# Designing a minibinder for a DUF4890 protein

The target is a DUF4890 domain-containing protein from an unclassified Sphingobacterium.

Target sequence: MMVRLKQVITTICLIWFACFVAQGQSRQERFEAIEKQKSAYITKQLKLTPAEAQRFFPLYNQYTKEIMDVKSQKNKRAADAGNSPRSNNFRGGQDIIEYDAKEVEIKKKYRGKFAEVLDQTRASRFFAIEQEFIKLLYKELDSRNKND

Starting binder: SSLSDEEREELIDIALYILMYLGDDIDELAASAGDADSSALRMLKRAKKIMEANSDEFGDDFFKDFFNQ

In silico complex, binder last:
């Protein structure tokens, strides 16, 4: 009787954990799939060799983390400014410009780091390739949503 | 043909991914893509409303956890 009760409790806990993980994995899995497609697109467009990819993608990951930290802070400041009755005259605009300046500084820093492992031309092209990938996602969204 | 619930969730997630990179610059992307009144622009605006309505779920920790790898 005690063994069956412990098995039931253990099974219930595992079901709860699996449901939670599956729900988080569904959206996280989709974002991971998009990032995998982005990495494949970058590899193809920059014609990365396997050795270059091994050196490039750790730097790309660091770059992405820094850029997303700044974008997250920018979005939070913009939302706070929009919710305030006093918003829009003054500090919200300056805060947004300062975050845009930080993004440019990060891009310049990583352009240098990418050039060290690739070359100057491909390091600069990376930023256009990233924008082109987002445009491809936008066009895919448009095509798949056309009938809705 | 109508979208299934799973297809709609996939499209919403693609839209959320795009918004993560663009923030408020949706109109610039639409202009660059040559679309004046596209279903993608409508879906991005719809996804933005979902993010705003669920701000606790889509806070900084959600996107940071994803890119922390």
């Amino acid at each position: 009787m005690m063994v069956r009760l412990k098995q039931v409790i253990t099974t219930i806990c595992l079901i709860w954990f699996a449901c939670f993980v599956a729900q988080g994995q569904s959206r996280q899995e989709r974002f991971e799939a998009i990032e995998k497609q982005k990495s494949a697109y970058i590899t193809k467009q920059l014609k990365l060799t396997p050795a270059e990819a091994q050196r490039f993608f750790p730097l790309y990951n660091q770059y992405t983390k820094e850029i997303m930290d700044v974008k997250s802070q920018k979005n939070k400041r913009a939302a706070d400014a929009g919710n305030s009755p006093r918003s829009n005259n003054f500090r919200g605009g300056q805060d947004i410009i300062e975050y845009d300046a930080k993004e440019v500084e990060i891009k310049k820093k990583y352009r240098g780091k990418f050039a060290e492992v690739l070359d100057q031309t491909r390091a600069s092209r990376f930023f256009a390739i990233e924008q082109e990938f987002i445009k491809l996602l936008y066009k895919e969204l448009d095509s798949r949503n056309k009938n809705d | 043909s109508s979208l299934s619930d799973e297809e709609r969730e996939e499209l919403i997630d693609i839209a959320l991914y795009i918004l993560m990179y663009l923030g408020d610059d949706i109109d610039e992307l639409a202009a660059s893509a040559g679309d004046a009144d596209s279903s993608a622009l409508r879906m991005l605006k719809r996804a933005k409303k979902i993010m705003e309505a669920n701000s606790d779920e889509f806070g900084d920790d959600f996107f940071k956890d994803f890119f922390n790898q």

All structures and binding changes described here are computational predictions, not experimental observations.

## The binder's first and fourth helices

Round 1 takes the starting binder as the reference, meaning the best design so far. The edits are lysine 64 to leucine and phenylalanine 66 to methionine. Lys64 grazes target Asp69 and Ser72, while Phe66 lies against target Gln28, Phe31, Glu32 and Glu35. In this variant, predicted recognition of the target is intact. Leu64 meets target Lys65 and Met68, perhaps offsetting the smaller footprint of Met66. Only improvements carry forward, so the reference stands.

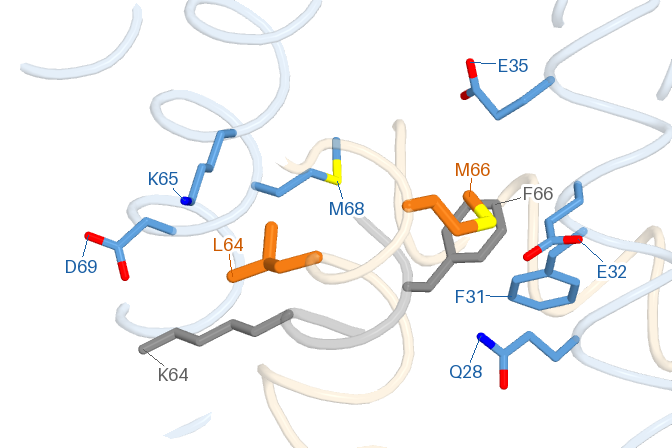
Phenylalanine 66 to methionine and lysine 64 to leucine near target Phe31 and Met68, with old side chains gray, new ones orange and target residues blue. Only one of the repeated predictions is pictured each time, with dashes for its possible hydrogen bonds; the text goes by what most predictions agree on, which may be fewer bonds.

Round 2 changes tyrosine 21 to valine and lysine 64 to isoleucine. Tyr21 hydrogen-bonds to target Glu35 and Lys38. All told, the variant is predicted to bind about the same. Val21 keeps contact with target Ile134 and a backbone hydrogen bond to target Lys71, while Ile64 meets target Ser72. The tyrosine hydroxyl appears dispensable.

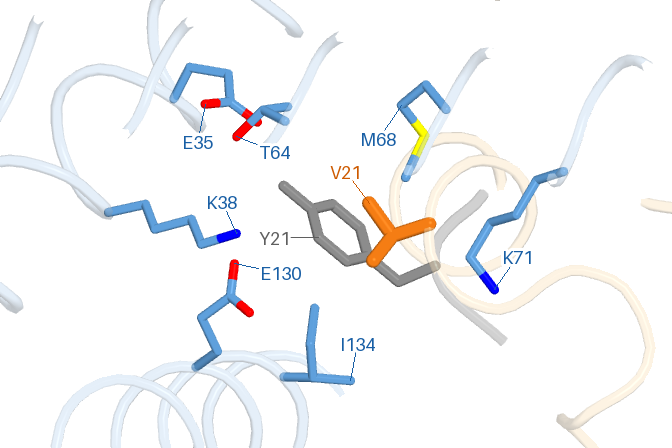
Tyrosine 21 to valine, with target Glu35, Lys38, Lys71 and Ile134.

Round 3 changes leucine 3 to aspartate, glutamate 9 to aspartate, phenylalanine 62 to tryptophan and phenylalanine 66 to histidine. Leu3 touches target Asp148, Glu9 pairs with target Arg30, and both rings contact target Phe31. The modelled variant engages the target about as strongly as the reference does. Both new rings still reach Phe31, which may explain the tolerance.

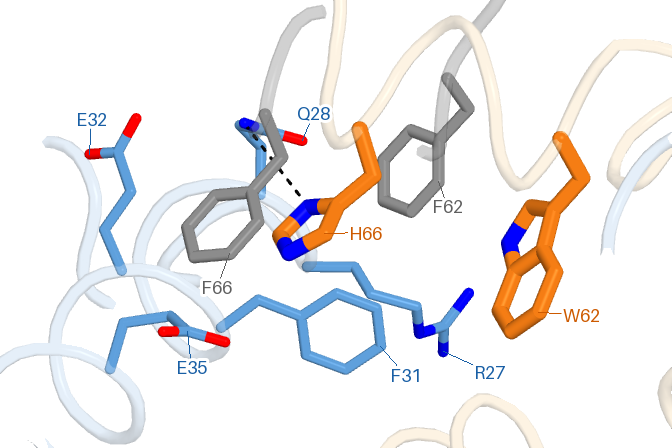
Phenylalanine 66 to histidine and phenylalanine 62 to tryptophan around target Phe31.

Round 4 changes tyrosine 17 to phenylalanine, isoleucine 18 to valine, phenylalanine 58 to leucine and phenylalanine 67 to leucine. Tyr17 hydrogen-bonds to target Glu35, Ile18 touches target Leu137 and Tyr138, and Phe67 rests on target Glu35, Thr64 and Met68. Given these edits, the model expects diminished binding. The hydrogen bond disappears, Val18 misses Tyr138, and Leu67 has no stable partner. Any of these losses could contribute.

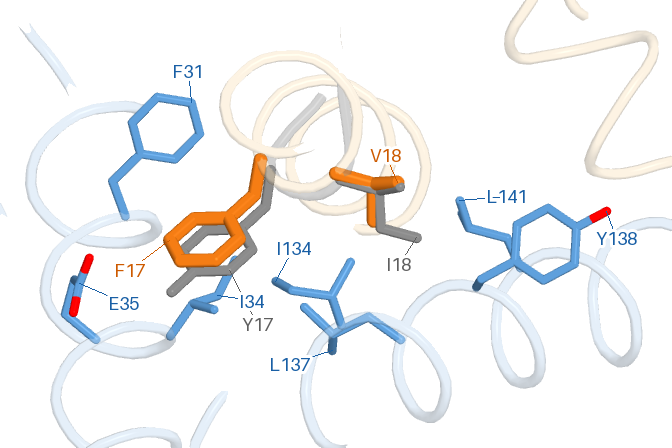
Tyrosine 17 to phenylalanine and isoleucine 18 to valine, with target Glu35, Leu137 and Tyr138.

Round 5 changes phenylalanine 58 to tyrosine and aspartate 60 to methionine. Phe58 only brushes target Arg27, as Asp60 does target Ser72 and Lys76. Predicted recognition is better, and both edits enter the reference. Tyr58 settles against Arg27, Met60 lies along target Lys71, Ser72 and Asn75, and binder Asp61 gains a salt bridge to Lys76. Closer packing at either site plausibly helps.

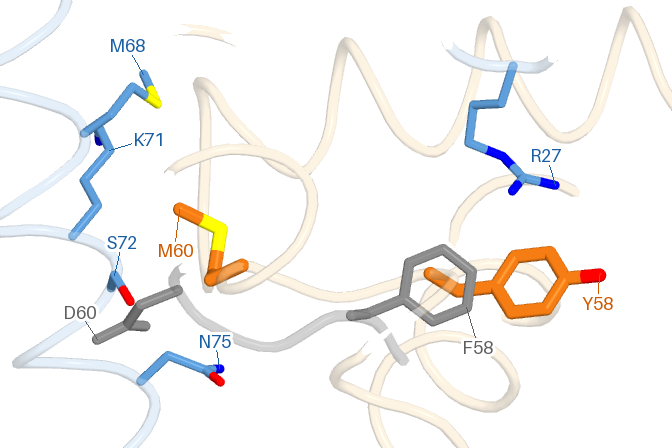
Aspartate 60 to methionine and phenylalanine 58 to tyrosine near target Ser72 and Arg27, with the old binder overlaid on the new pose.

## Around target Phe31, Met68 and Leu141

Round 6 changes isoleucine 18 to leucine and phenylalanine 62 to tyrosine. Ile18 contacts target Leu137 and Tyr138, and Phe62 contacts target Arg27 and Phe31. Overall, the variant is predicted to bind more weakly. Those contacts persist and Leu18 adds target Ile134, though binder Tyr17 loses it. The contacts offer no clear explanation.

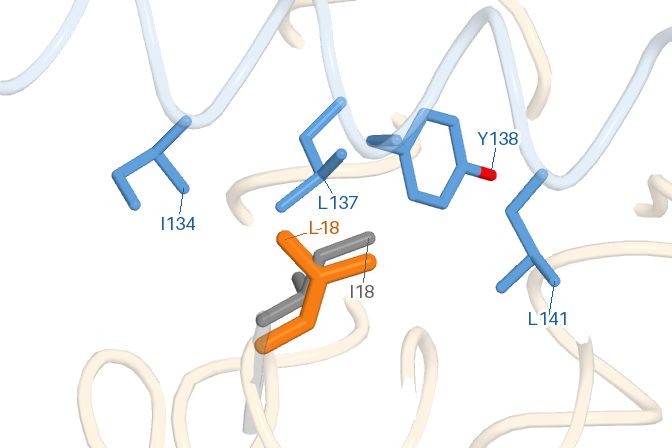
Isoleucine 18 to leucine beside target Ile134, Leu137 and Tyr138.

Round 7 changes serine 1 to alanine and phenylalanine 66 to glutamate. Ser1 hydrogen-bonds to target Asp148, and Phe66 covers the patch around target Phe31. The modelled variant engages the target far less strongly than the reference does. The hydrogen bond goes, and Glu66 makes no lasting contact. Since methionine and histidine are tolerated here, repulsion from target Glu32 and Glu35 is a likely factor.

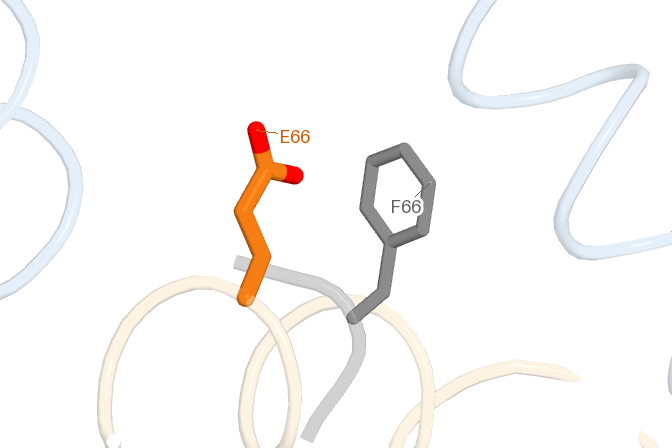
Phenylalanine 66 to glutamate, with the old binder overlaid on the new pose.

Round 8 changes leucine 11 to methionine and phenylalanine 67 to asparagine. Leu11 touches target Leu141, Arg144 and Asn145, while Phe67 sits against target Glu35, Thr64 and Met68. Given this pair, the model expects greatly diminished binding. Met11 keeps its partners but Asn67 hardly reaches the target, suggesting that a small polar amide cannot replace the ring.

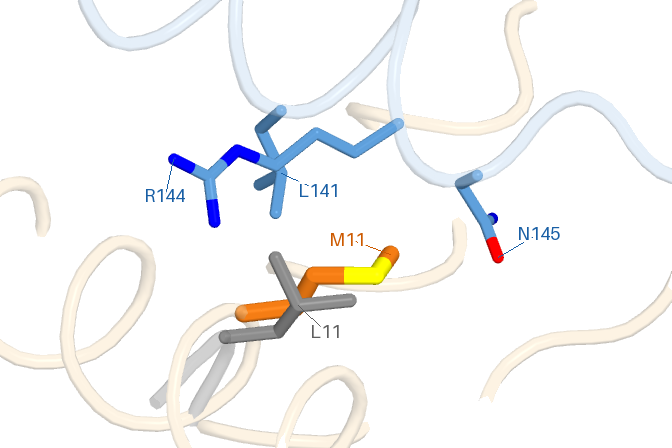
Leucine 11 to methionine beside target Leu141, Arg144 and Asn145.

Round 9 changes alanine 40 to leucine and tyrosine 58 to histidine. Ala40 nestles among target Tyr138, Leu141 and Asp142, and Tyr58 leans on target Arg27. Predicted recognition is much poorer. Binder positions 39 and 40 lose backbone hydrogen bonds to Asp142, and His58 leaves Arg27. The bulkier leucine may prevent the close approach those bonds require.

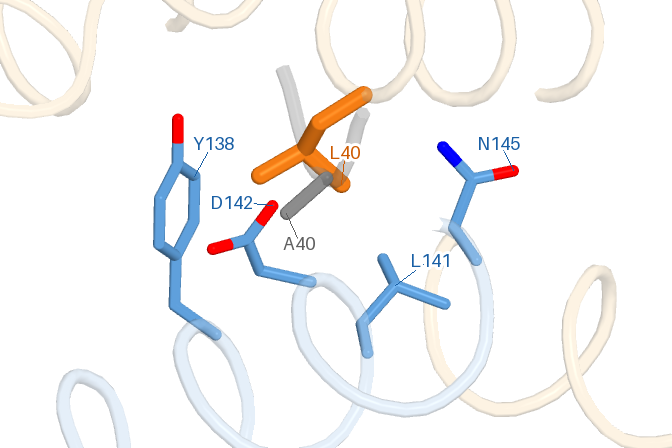
Alanine 40 to leucine among target Tyr138, Leu141 and Asp142.

Round 10 changes leucine 11 to arginine and methionine 43 to tryptophan. Both original residues touch target Leu141. On balance, the variant is predicted to bind much as before. Both replacements keep that contact, and Arg11 hydrogen-bonds to the backbone of target Arg144, possibly compensating for their like charges.

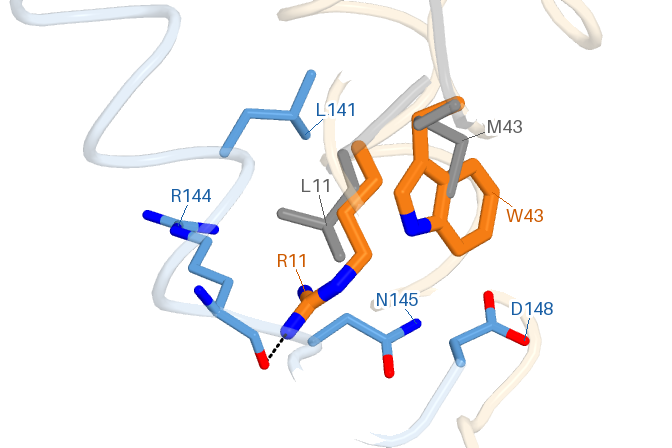
Leucine 11 to arginine and methionine 43 to tryptophan near target Leu141 and Arg144.

Round 11 changes alanine 15 to leucine and aspartate 61 to glutamate. Ala15 skims target Leu141, and Asp61 pairs with target Lys76. The modelled variant engages the target less strongly than the reference does. Leu15 now rests on Leu141, but the salt bridge is gone. Keeping a charge may not suffice when its reach changes.

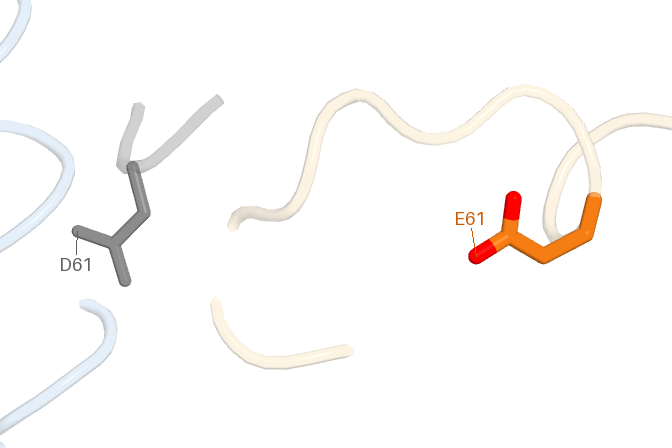
Aspartate 61 to glutamate, with the old binder overlaid on the new pose.

Round 12 changes glutamate 9 to glutamine and isoleucine 18 to leucine. In this reference Glu9 only grazes target Arg30, while Ile18 contacts target Leu137 and Tyr138. The model expects diminished binding. Leu18 keeps both partners, but binder Lys64 loses a salt bridge to target Asp69. Together with round 6, this suggests that isoleucine's shape matters, though neither round isolates it.

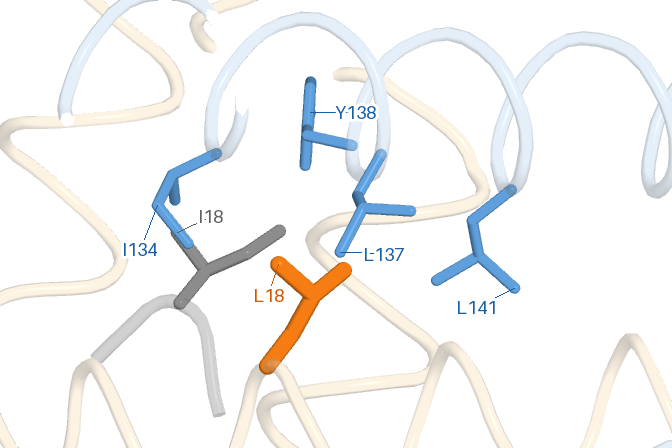
Isoleucine 18 to leucine, with target Leu137, Tyr138 and Leu141.

Round 13 changes methionine 60 to serine and phenylalanine 66 to methionine. Met60 spans target Lys71, Ser72 and Asn75, and Phe66 adjoins target Phe31. In this variant, predicted recognition is poorer. Ser60 hydrogen-bonds to target Asp69, while binder Asp61 and Lys64 lose their salt bridges. Because Met66 is tolerated in round 1, the short serine is the likelier cause.

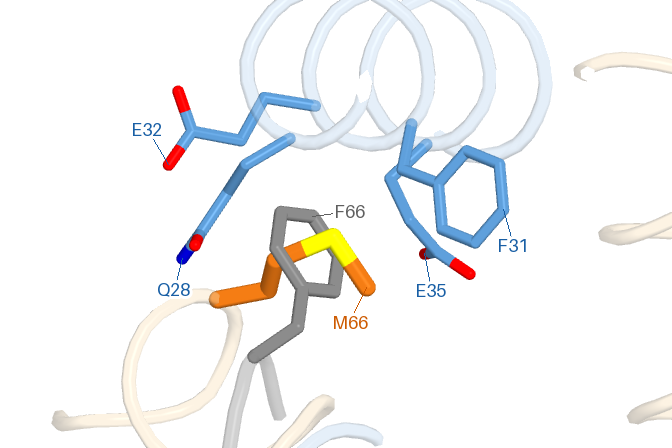
Phenylalanine 66 to methionine near target Phe31 and Glu32, with the old binder overlaid on the new pose.

Round 14 changes aspartate 13 to leucine, tyrosine 21 to glutamine, methionine 43 to leucine and methionine 60 to tyrosine. Asp13 forms salt bridges with target Arg27 and Arg30; the others touch target Ile134, Leu141 and Ser72, respectively. All told, predicted binding is weaker. Leu13 cannot pair with the arginines, Gln21 loses the backbone bond to target Lys71, and Tyr60 scarcely meets Ser72, so the cost may be shared.

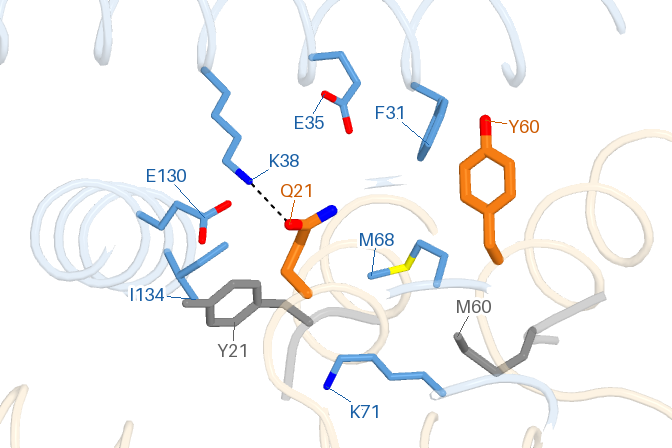
Tyrosine 21 to glutamine and methionine 60 to tyrosine, with target Lys38, Lys71 and Ile134.

## The surface around target Tyr138

Round 15 changes leucine 44 to aspartate and phenylalanine 67 to methionine. Leu44 covers target Tyr138 and Leu141, and Phe67 meets target Glu35, Thor64 and Met68. The variant is predicted to engage the target far less strongly than the reference does. Its placement is too uncertain to assign contacts, although burying a charge against hydrophobic residues would plausibly be costly.

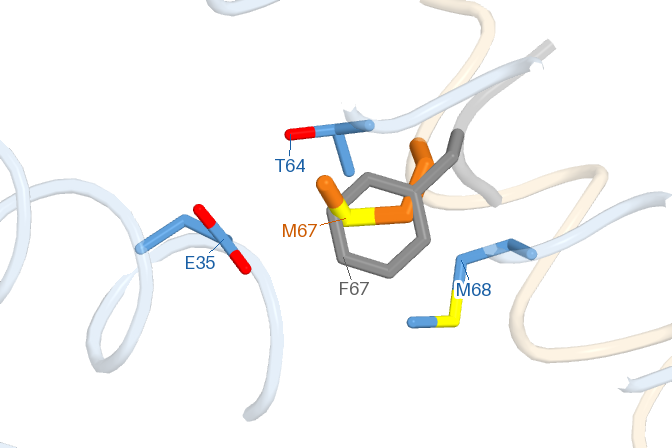
Phenylalanine 67 to methionine, with target Glu35, Thr64 and Met68.

Round 16 changes serine 2 to asparagine, tyrosine 21 to alanine, alanine 33 to isoleucine and aspartate 35 to methionine. Ser2 is peripheral, Tyr21 touches target Glu130, Gln131 and Ile134, Ala33 meets target Tyr138, and Asp35 lies near target Asp142. Given these edits, the model expects improved binding, and all four join the reference. Ala21 retains Ile134, while Ile33 and Met35 both contact target Tyr138 and Lys139. Broader hydrophobic cover and relief of repulsion between the aspartates are likely contributors.

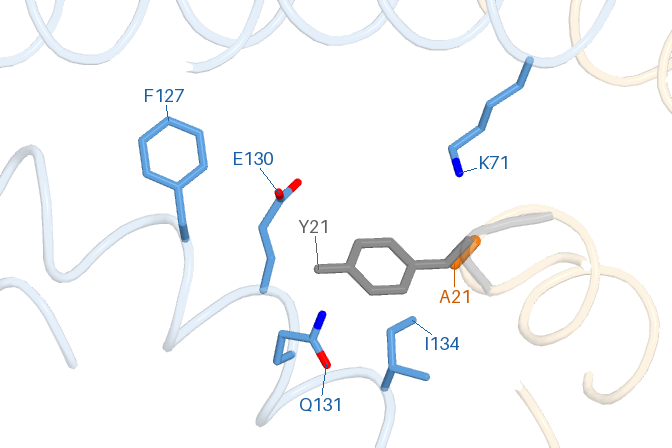
Tyrosine 21 to alanine near target Lys71 and Ile134.

Round 17 changes glutamate 9 to tyrosine and leucine 44 to alanine. Glu9 brushes target Arg30, whereas Leu44 rests on target Tyr138 and Leu141. Predicted recognition is poorer. Tyr9 remains marginal and Ala44 falls short of the target, so lost hydrophobic packing is the probable reason.

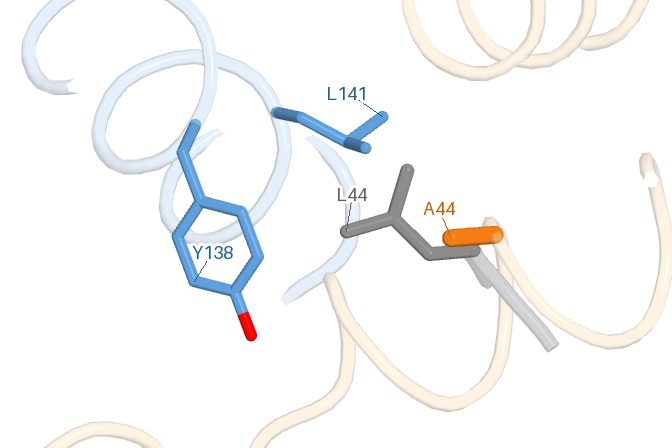
Leucine 44 to alanine opposite target Tyr138 and Leu141.

Round 18 changes methionine 35 to tryptophan and methionine 60 to asparagine. Met35 touches target Tyr138, Lys139 and Asp142, and Met60 touches target Ser72 and Asn75. Overall, the variant is predicted to bind much more weakly. Trp35 retains only packing against Tyr138, and Asn60 makes only a backbone hydrogen bond to Ser72. Flexible, nonpolar methionine may follow these surfaces better.

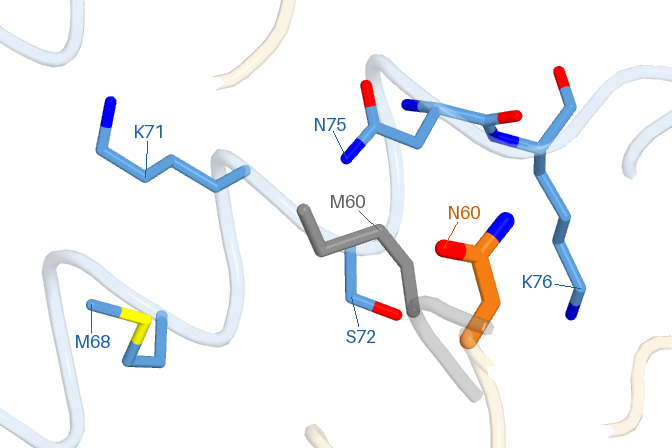
Methionine 60 to asparagine beside target Ser72 and Asn75.

Round 19 changes glutamate 6 to glutamine and leucine 29 to phenylalanine. Glu6 hydrogen-bonds to the backbone of target Gly24, and Leu29 contacts target Lys135 and Tyr138. The modelled variant engages the target more strongly than the reference does, and both edits are kept. Gln6 gives up that bond, while Phe29 adds target Ile134, suggesting that the ring covers this patch more fully.

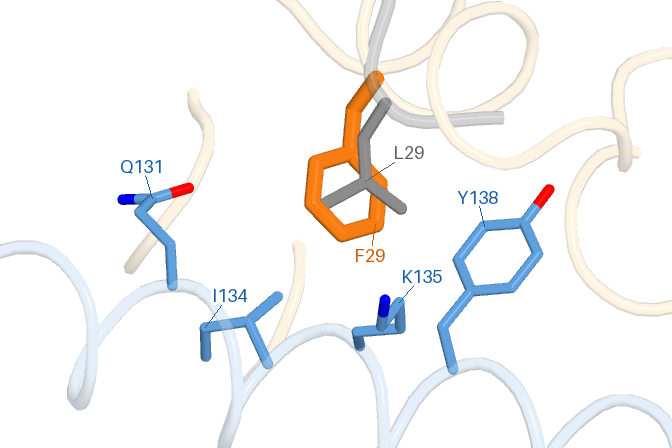
Leucine 29 to phenylalanine near target Ile134, Lys135 and Tyr138.

## The interface as a whole

The round 19 variant is the best overall, with a confidently modelled interface and far better predicted binding than the starting design. It carries the edits of rounds 5, 16 and 19.

Final binder: SNLSDQEREELIDIALYILMALGDDIDEFAASIGMADSSALRMLKRAKKIMEANSDEYGMDFFKDFFNQ

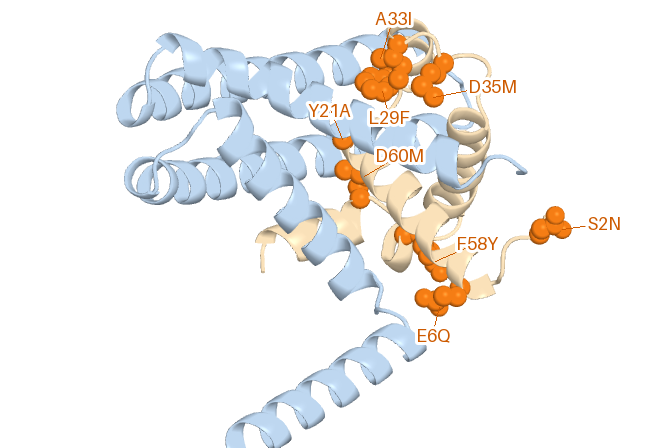
The final complex, with the target pale blue, the binder pale orange and side chains that differ from the start as orange spheres.

The predictions favor broad hydrophobic cover of the target helix from Ile134 to Asp142, supplied by binder Ile18, Phe29, Ile33, Met35 and Leu44. They also favor a small residue at binder position 40, where Ala40 and neighboring Ser39 hydrogen-bond to target Asp142.

Elsewhere, the preferred binder sets aromatic rings at positions 17, 58, 62, 66 and 67 against target Arg27, Phe31, Glu35 and Met68, and lays Met60 along target Ser72. Binder Asp13 complements target Arg27 and Arg30, as binder Asp61 does target Lys76. Binder positions 11, 21 and 43 appear more permissive.

The predictions disfavor acids at binder positions 44 and 66, bulk at 40, leucine or valine at 18, and small or polar replacements at 44, 60 and 67. Because every round combines edits, each of these preferences remains an inference.